# A nanobody against a Bacteroidota UPF0102 protein

The target is SAMN05444285_12210, a UPF0102 family protein from Bacteroidota; the sequence used may be just one domain of it. Its binding site spans a helical face, neighbouring strands and loops, and mixes hydrophobic with charged side chains.

Target sequence: MVSTRELGDIAEGLAQDYLRKLGYEIKATNWYHGHLELDIVAQDGNELVIVEVKARSGLRYEHPSEAVTNSKIKRIVEAADAYIIEHESELDTRFDVITVIFFQQGHELEHFKDAFYPTM

Starting nanobody: QVQLQESGGGLVQAGDSLRLSCAASGRTFSVKDMGWFRQAPGKEREFVAGIRFSDGETHYADFVKGRFTISRDNVKNTVYLQMNSLKPEDTAVYYCAAQNFKGSLEHELFFPYWGQGTQVTVSS

In silico complex, binder last:
């Protein structure tokens, strides 16, 4: 039986592979600054991309926009701010979500660009 | 760290003008966007105006309707909010906010740095 932690680690690996196939450059993974954490920091052309990776088993279906609370968004933004300061990044920043749903065999990966911005 | 200090609030009459200032200090080389938000008693904080430091692009809340103008001084790392034709419903604490990335200028969750606020009171 694969633990929740192991599923998360596998999902992060799958997300990194997916992003590399899209031509993104991976800048950091599991980046920590004090209590702040970023799953993946990547670059897509002239954009710095902060990617939150969510893993789950295939027994549930969940809309990605409902999966990231305002509290989590605030923490991710604080972590991104720390990263930008430490690395002196001048790129435009984008926040994405990647979901990975695991089944008995295989997985489904979905990438949601600009997942934190409400549409107007 | 970026520190923000607002000034220029006060008590005025409907129809009057005020100019708010917000000076940024500390590690300001990373600041990309600044803006103004406000919070009236018993209400949630709401966006007023934002400005992008790189090109001067500005965004305004619909209720502003040309009455307020945001501007900047890159040398002093300062933004201004010129508020004209003030109405009693503009009464609020006005907060300056800043962020290190070029993103949405309007959503308070994306602003990690905040001033302590300055009170604007508009009497009829």
């Amino acid at each position: 039986m694969v633990s929740t932690r192991e599923l998360g680690d596998i999902a992060e690996g799958l997300a990194q592979d997916y992003l590399r196939k899209l031509g993104y450059e991976i800048k950091a993974t599991n980046w920590y600054h004090g209590h702040l954490e970023l799953d993946i920091v990547a670059q897509d052309g002239n954009e710095l991309v902060i990617v939150e990776v969510k893993a789950r088993s295939g027994l549930r279906y969940e809309h990605p926009s409902e999966a990231v609370t305002n509290s989590k968004i605030k923490r991710i933004v604080e972590a991104a701010d720390a990263y930008i300061i430490e690395h002196e990044s001048e790129l435009d920043t984008r926040f994405d979500v990647i979901t990975v749903i695991f089944f008995q065999q295989g997985h489904e990966l979905e990438h949601f660009k600009d997942a934190f911005y409400p549409t107007m | 760290q970026v520190q923000l200090q607002e000034s220029g609030g006060g008590l005025v009459q409907a129809g009057d003008s005020l100019r708010l200032s917000c000076a940024a200090s500390g590690r300001t080389f990373s600041v990309k966007d600044m803006g103004w938000f406000r919070q009236a008693p018993g209400k949630e904080r709401e966006f007023v105006a934002g400005i992008r430091f790189s090109d001067g692009e500005t965004h305004y809340a619909d209720f502003v309707k040309g009455r307020f103008t945001i501007s900047r001084d890159n040398v002093k790392n300062t933004v201004y909010l010129q508020m004209n034709s003030l109405k009693p419903e503009d009464t609020a604490v006005y907060y300056c906010a800043a962020q290190n990335f070029k993103g949405s200028l309007e959503h308070e969750l994306f602003f990690p740095y905040w001033g302590q606020g300055t009170q604007v009171t508009v009497s009829s």

Numbering runs sequentially along each chain, without an antibody scheme. Every structure and every change in binding here is computed rather than measured. At each step a script edits the parent, meaning the best design so far, and the variant is compared with it.

## The binder's loops and the target's acidic residues

Step 1. Does Y113S undermine what the parent already does well against the target?

Prediction: No, it keeps pace. In the binder's CDR3 loop, Y113 packs against and hydrogen-bonds to target D81, which the shorter serine hardly reaches. Elsewhere, binder L109 gains target K74 and binder P112 gains target V77, while binder F110 loses target Y117. The tyrosine seems dispensable, but the parent stays.

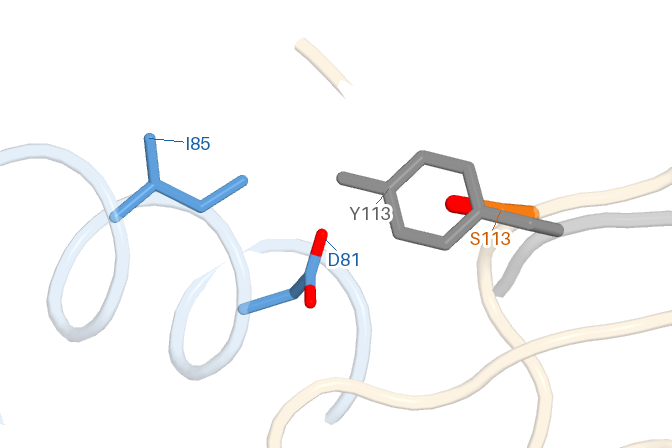
Y113S near target D81 and I85, with the old side chain gray, the new one orange and target residues blue. In every panel, a dashed line is a polar contact in that particular model; the discussion ignores those that don't recur across predictions.

Step 2. Is the variant with N100R and G103R, both in CDR3, an improvement on the parent?

Prediction: Yes, an improvement. Position 100 trades a hydrogen bond with target D81 for a salt bridge and adds packing on target I84 and I85. Position 103, which only grazed target Y117, now forms a salt bridge with target D114. In CDR1, binder K32 also gains a salt bridge with target D92.

Arginine's positive tip and long stem plausibly suit acids set beside hydrophobic patches, though neither edit can be credited alone. Both carry forward.

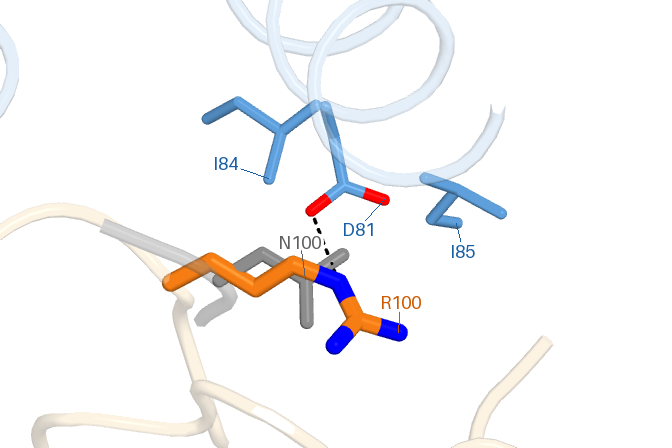
N100R with target D81, I84 and I85.

Step 3. Do R27K in CDR1 and K102F in CDR3 improve binding, or are they a liability?

Prediction: Neither; they are neutral. Arginine and lysine at 27 each just brush target I85, and phenylalanine at 102 rests on target D92 as lysine did. Binder K32 loses a hydrogen bond to the backbone of target L91, at no apparent cost. The parent is unchanged.

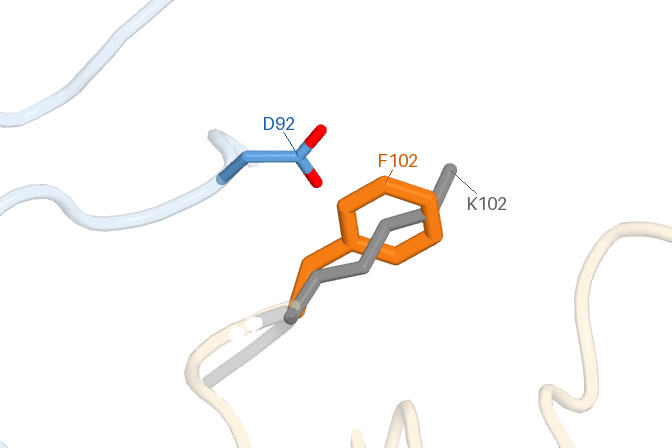
K102F beside target D92.

## CDR3 around target V77

Step 4. Is the F110M variant going to bind the target worse?

Prediction: No, better. The parent's F110 lies against target F95 and F116. Methionine keeps those contacts and also reaches target V77, while binder H107 settles on target Y117. A flexible hydrophobic chain probably follows this surface more closely than a rigid ring. F110M joins the parent.

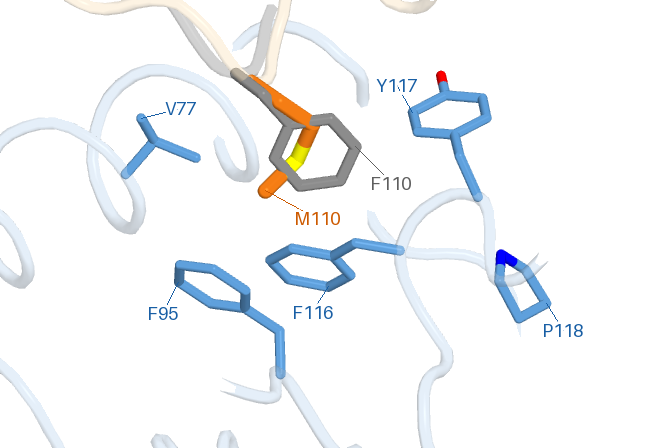
F110M among target V77, F95, F116, Y117 and P118.

Step 5. Would P112Y make a stronger or a weaker candidate?

Prediction: Much weaker, it seems. Binder P112 sits against target V77 and D81, and with tyrosine there the variant has no reliable modelled position on the target. The large ring may not fit, or the loop may need proline's constrained backbone. The edit is dropped.

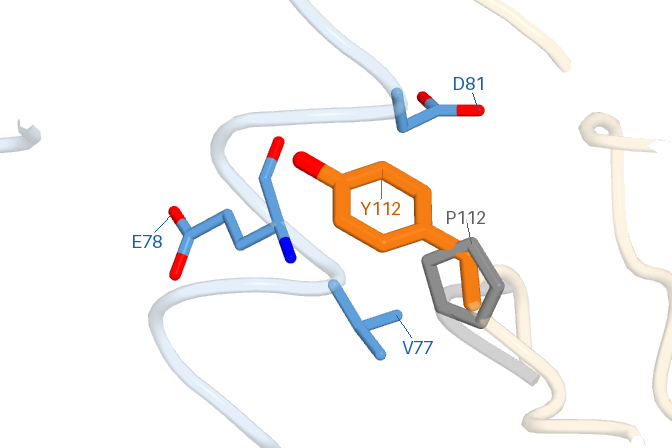
P112Y, laid onto the parent's pose, near target V77, E78 and D81.

Step 6. What is the call on P112V: keep, cut or indifferent?

Prediction: Cut; binding worsens. Valine touches target V77 and D81 just as proline does, so the contacts do not explain the loss. Since even a similar-sized replacement falls short, proline may matter for shaping the loop.

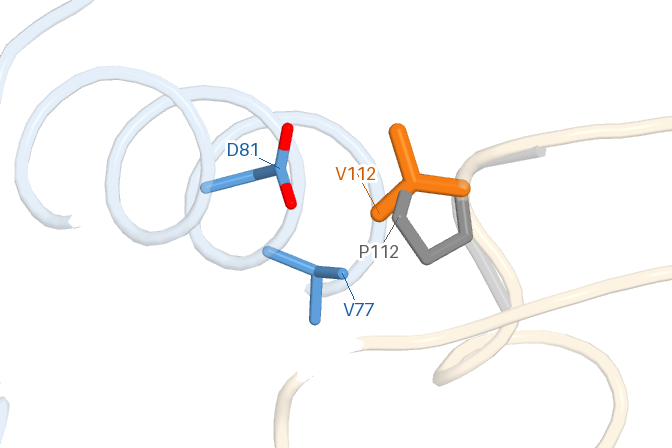
P112V against target V77 and D81.

## CDR3 near target D114 and Y117

Step 7. Do R103H and H107Y undermine what the parent does well?

Prediction: No, they keep pace. By now binder R103 forms salt bridges with target E47 and D114, hydrogen-bonds to the backbone of target T93, and packs on T93 and the like-charged R94. Histidine gives this up to lie on target F95 and Y117. At 107, tyrosine extends the contact with target Y117 to F116 and P118. Ring packing may offset the lost charge pairing, but the parent stays.

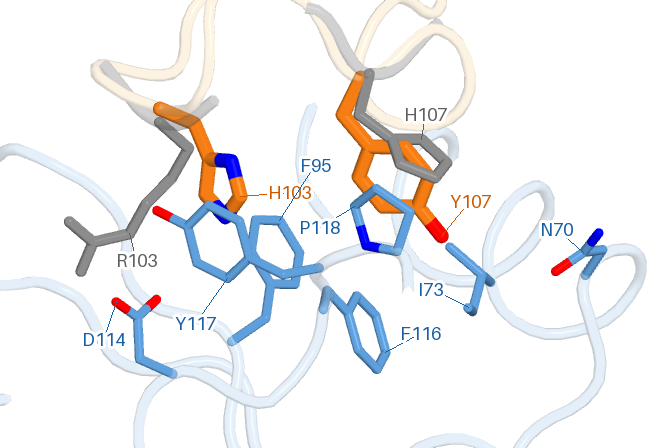
R103H and H107Y, with target residues including F95, D114, F116, Y117 and P118.

Step 8. Is the variant with R103Y and L109Y an improvement on the parent?

Prediction: No, a step backward. Tyrosine at 103 replaces the salt bridges with packing on target F95, D114 and F116 and hydrogen bonds to the backbone of the latter pair. At 109, tyrosine keeps target N70 and adds K74, but loses leucine's contacts with I73 and Y117. Binder F101 also loses its backbone hydrogen bond to target T93. Either edit could be responsible, and neither is kept.

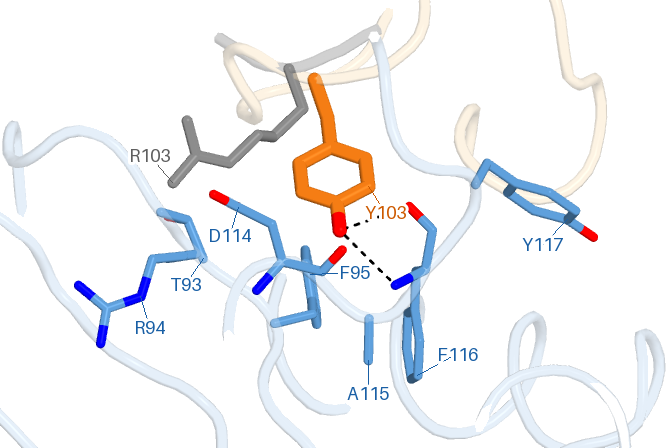
R103Y, with target residues including T93, R94, F95, D114 and F116.

Step 9. Do R103T and H107Y improve binding, or are they a liability?

Prediction: They are a serious liability. The parent's contacts at 103 and 107 give way to a complex that cannot be modelled with confidence. This variant differs from step 7 only in having threonine instead of histidine at 103, so that residue makes the difference. Threonine probably offers neither arginine's reach and charge nor a ring's packing surface. The parent stands.

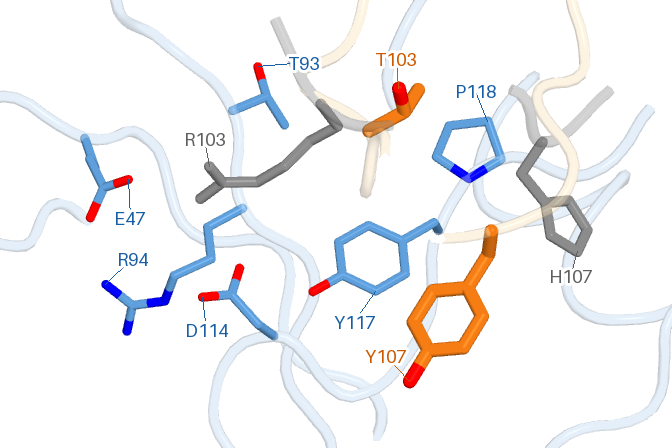
R103T and H107Y, with target E47, T93, R94, D114, Y117 and P118.

## CDR3 between the target's helix and strand

Step 10. Is the F101Y variant going to bind the target worse?

Prediction: Yes, far worse. Binder F101 nestles among target V77, A80, D81 and I84 on the helix and T93 and F95 on the strand, and its backbone hydrogen-bonds to that of T93. Tyrosine makes hydrogen bonds to the backbone of V77 and D81, but loses the T93 bond and the packing on A80 and D81. The pocket seems too snug and nonpolar for an added hydroxyl. Phenylalanine stays.

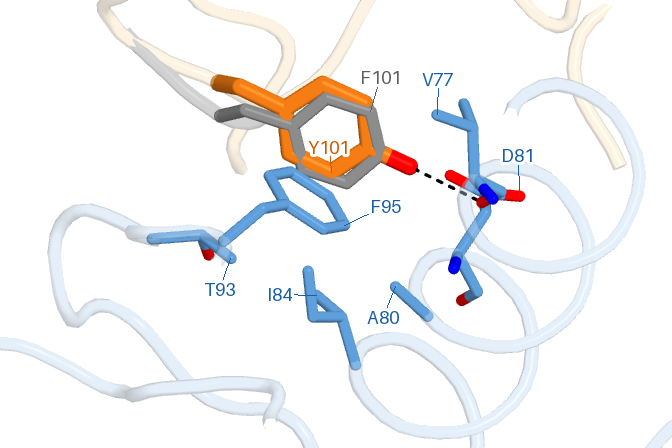
F101Y among target V77, A80, D81, I84, T93 and F95.

Step 11. Would R100K with P112G make a stronger or a weaker candidate?

Prediction: Much weaker, it seems. In the parent, R100 pairs with target D81 and covers I84 and I85, while P112 rests on target V77 and D81. The variant finds no dependable pose. Lysine preserves the charge but not arginine's broad tip, and glycine likely loosens the loop. Their effects cannot be separated, and both are discarded.

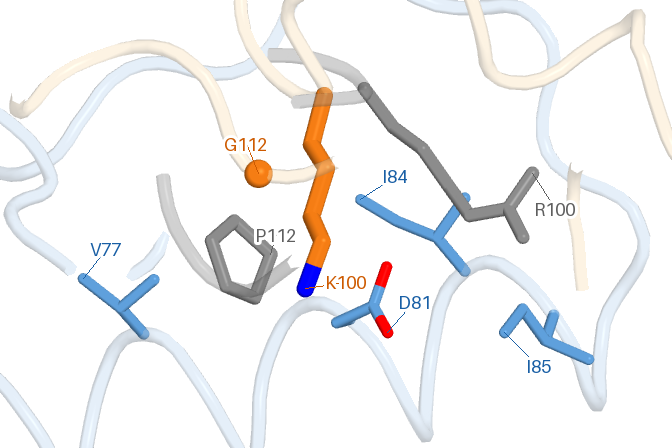
R100K and P112G near target V77, D81, I84 and I85.

Step 12. Keep, cut or indifferent on F101D with L109M?

Prediction: Cut; binding worsens sharply. No trustworthy pose emerges to replace F101's fit in the pocket or L109's packing on target N70, I73 and Y117. Aspartate is the likelier cause, since it would put a negative charge in a hydrophobic hollow next to target D81, but L109M is not tested alone.

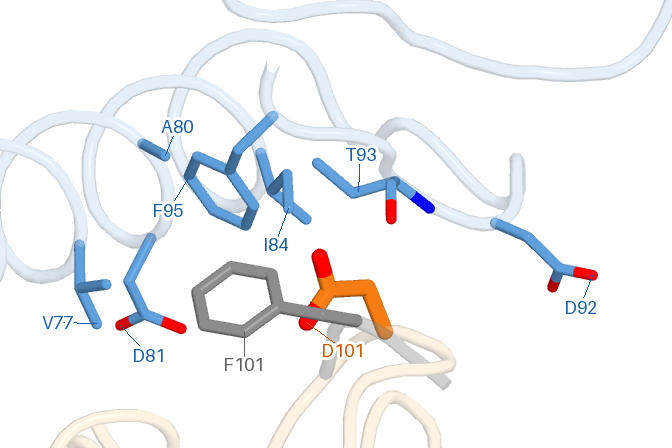
F101D, laid onto the parent's pose, among target V77, A80, D81, I84, D92, T93 and F95.

Step 13. Do F101I and H107N undermine what the parent does well?

Prediction: Yes, they undermine it. Isoleucine at 101 holds on to target T93 and F95, backbone bond included, but loses the helix side of the pocket. Asparagine at 107 touches target P118 instead of Y117, and binder P112 loses target V77. An underfilled pocket is a plausible cause, though H107N may contribute. Neither is kept.

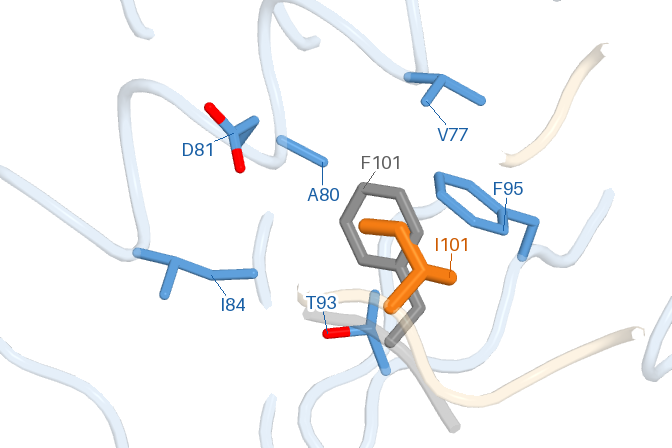
F101I with target V77, A80, D81, I84, T93 and F95.

Step 14. Is the variant with R103S and H107M an improvement on the parent?

Prediction: No, a long step backward. Serine at 103 forfeits the salt bridges to target E47 and D114 and only skims Y117. Methionine at 107 spreads over target F116, Y117 and P118, but binder R100 loses target I84 and binder F101 loses its backbone bond to target T93. As in step 9, a small residue at 103 is the suspect, though here it is not isolated. The parent remains.

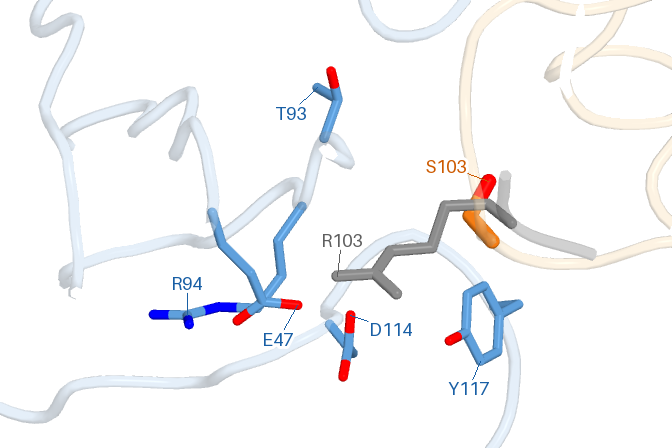
R103S with target E47, T93, R94, D114 and Y117.

## CDR1 and the target loop around E88

Step 15. Do S30L in CDR1 and Y113T in CDR3 improve binding, or are they a liability?

Prediction: They improve binding. Binder S30 has no lasting contact with the target, whereas leucine packs on target E88, presumably along its nonpolar stem. Threonine at 113 all but leaves target D81, and binder S104 gains packing on target Y117. Shrinking 113 was neutral in step 1, which hints that leucine supplies the gain, but that step used a different residue and parent. Both edits carry forward.

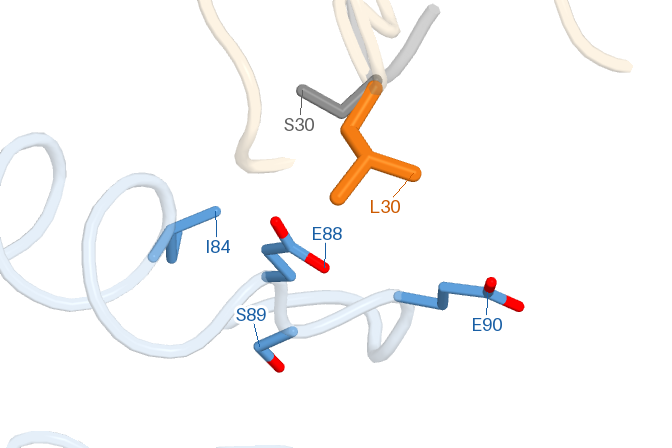
S30L near target I84, E88, S89 and E90.

Step 16. Is the variant with F29R and F101I going to bind the target worse?

Prediction: Yes, far worse. Position 29 exchanges packing on target E88 for a salt bridge with target E90. Isoleucine at 101 keeps target V77, T93 and F95, but loses A80, D81, I84 and the backbone bond to T93. Isoleucine again seems a poor fit for the pocket, although losing F29 may also hurt. Both edits are dropped.

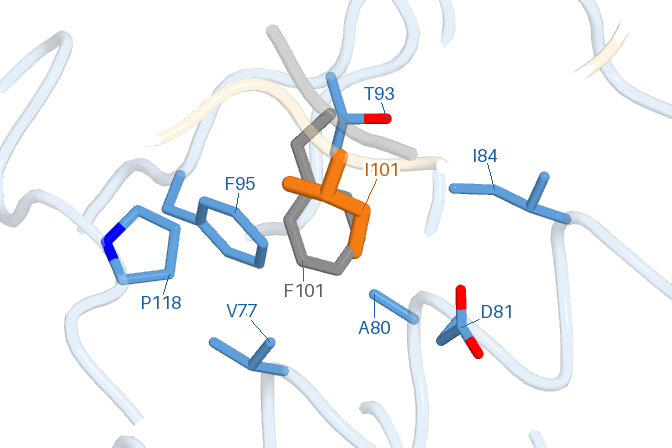
F101I with target V77, A80, D81, I84, T93, F95 and P118.

## The whole interface

The best design comes from step 15 and carries S30L, N100R, G103R, F110M and Y113T. It is predicted to bind far better than the start, with a confidently modelled interface.

Final nanobody: QVQLQESGGGLVQAGDSLRLSCAASGRTFLVKDMGWFRQAPGKEREFVAGIRFSDGETHYADFVKGRFTISRDNVKNTVYLQMNSLKPEDTAVYYCAAQRFKRSLEHELMFPTWGQGTQVTVSS

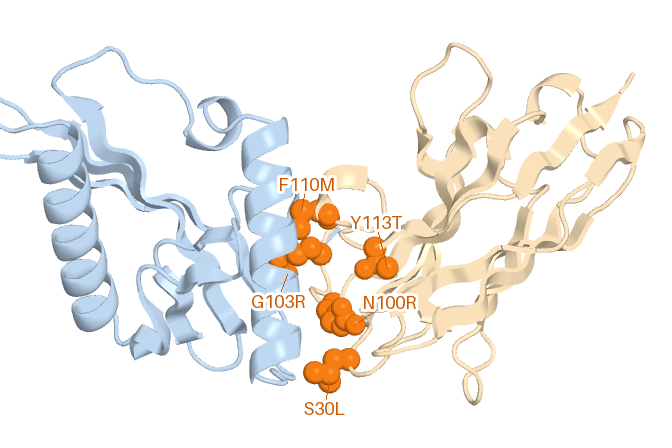
The final complex, with the target pale blue, the binder pale orange and side chains that differ from the start as orange spheres.

The predictions favor a hydrophobic centre supplied by CDR3. Binder F101 fills the pocket between the target's helix and strand, M110 covers target V77, F95, F116 and Y117, and P112 rests on target V77 and D81. Binder L109 extends this patch to target N70 and I73.

Around that centre, they favor long, positive side chains facing the target's acids: binder R100 at D81, R103 at E47 and D114, and K32 at D92. Histidine at 103 is an even trade when paired with tyrosine at 107. In CDR1, hydrophobic F29 and L30 lie against target E88. Binder positions 27, 102 and 113 appear more forgiving.

The changes to avoid are replacing F101, even with tyrosine, replacing P112, and putting a small polar residue at 103. Every variant with one of these is predicted to bind worse than its parent, even when it makes new hydrogen bonds or salt bridges.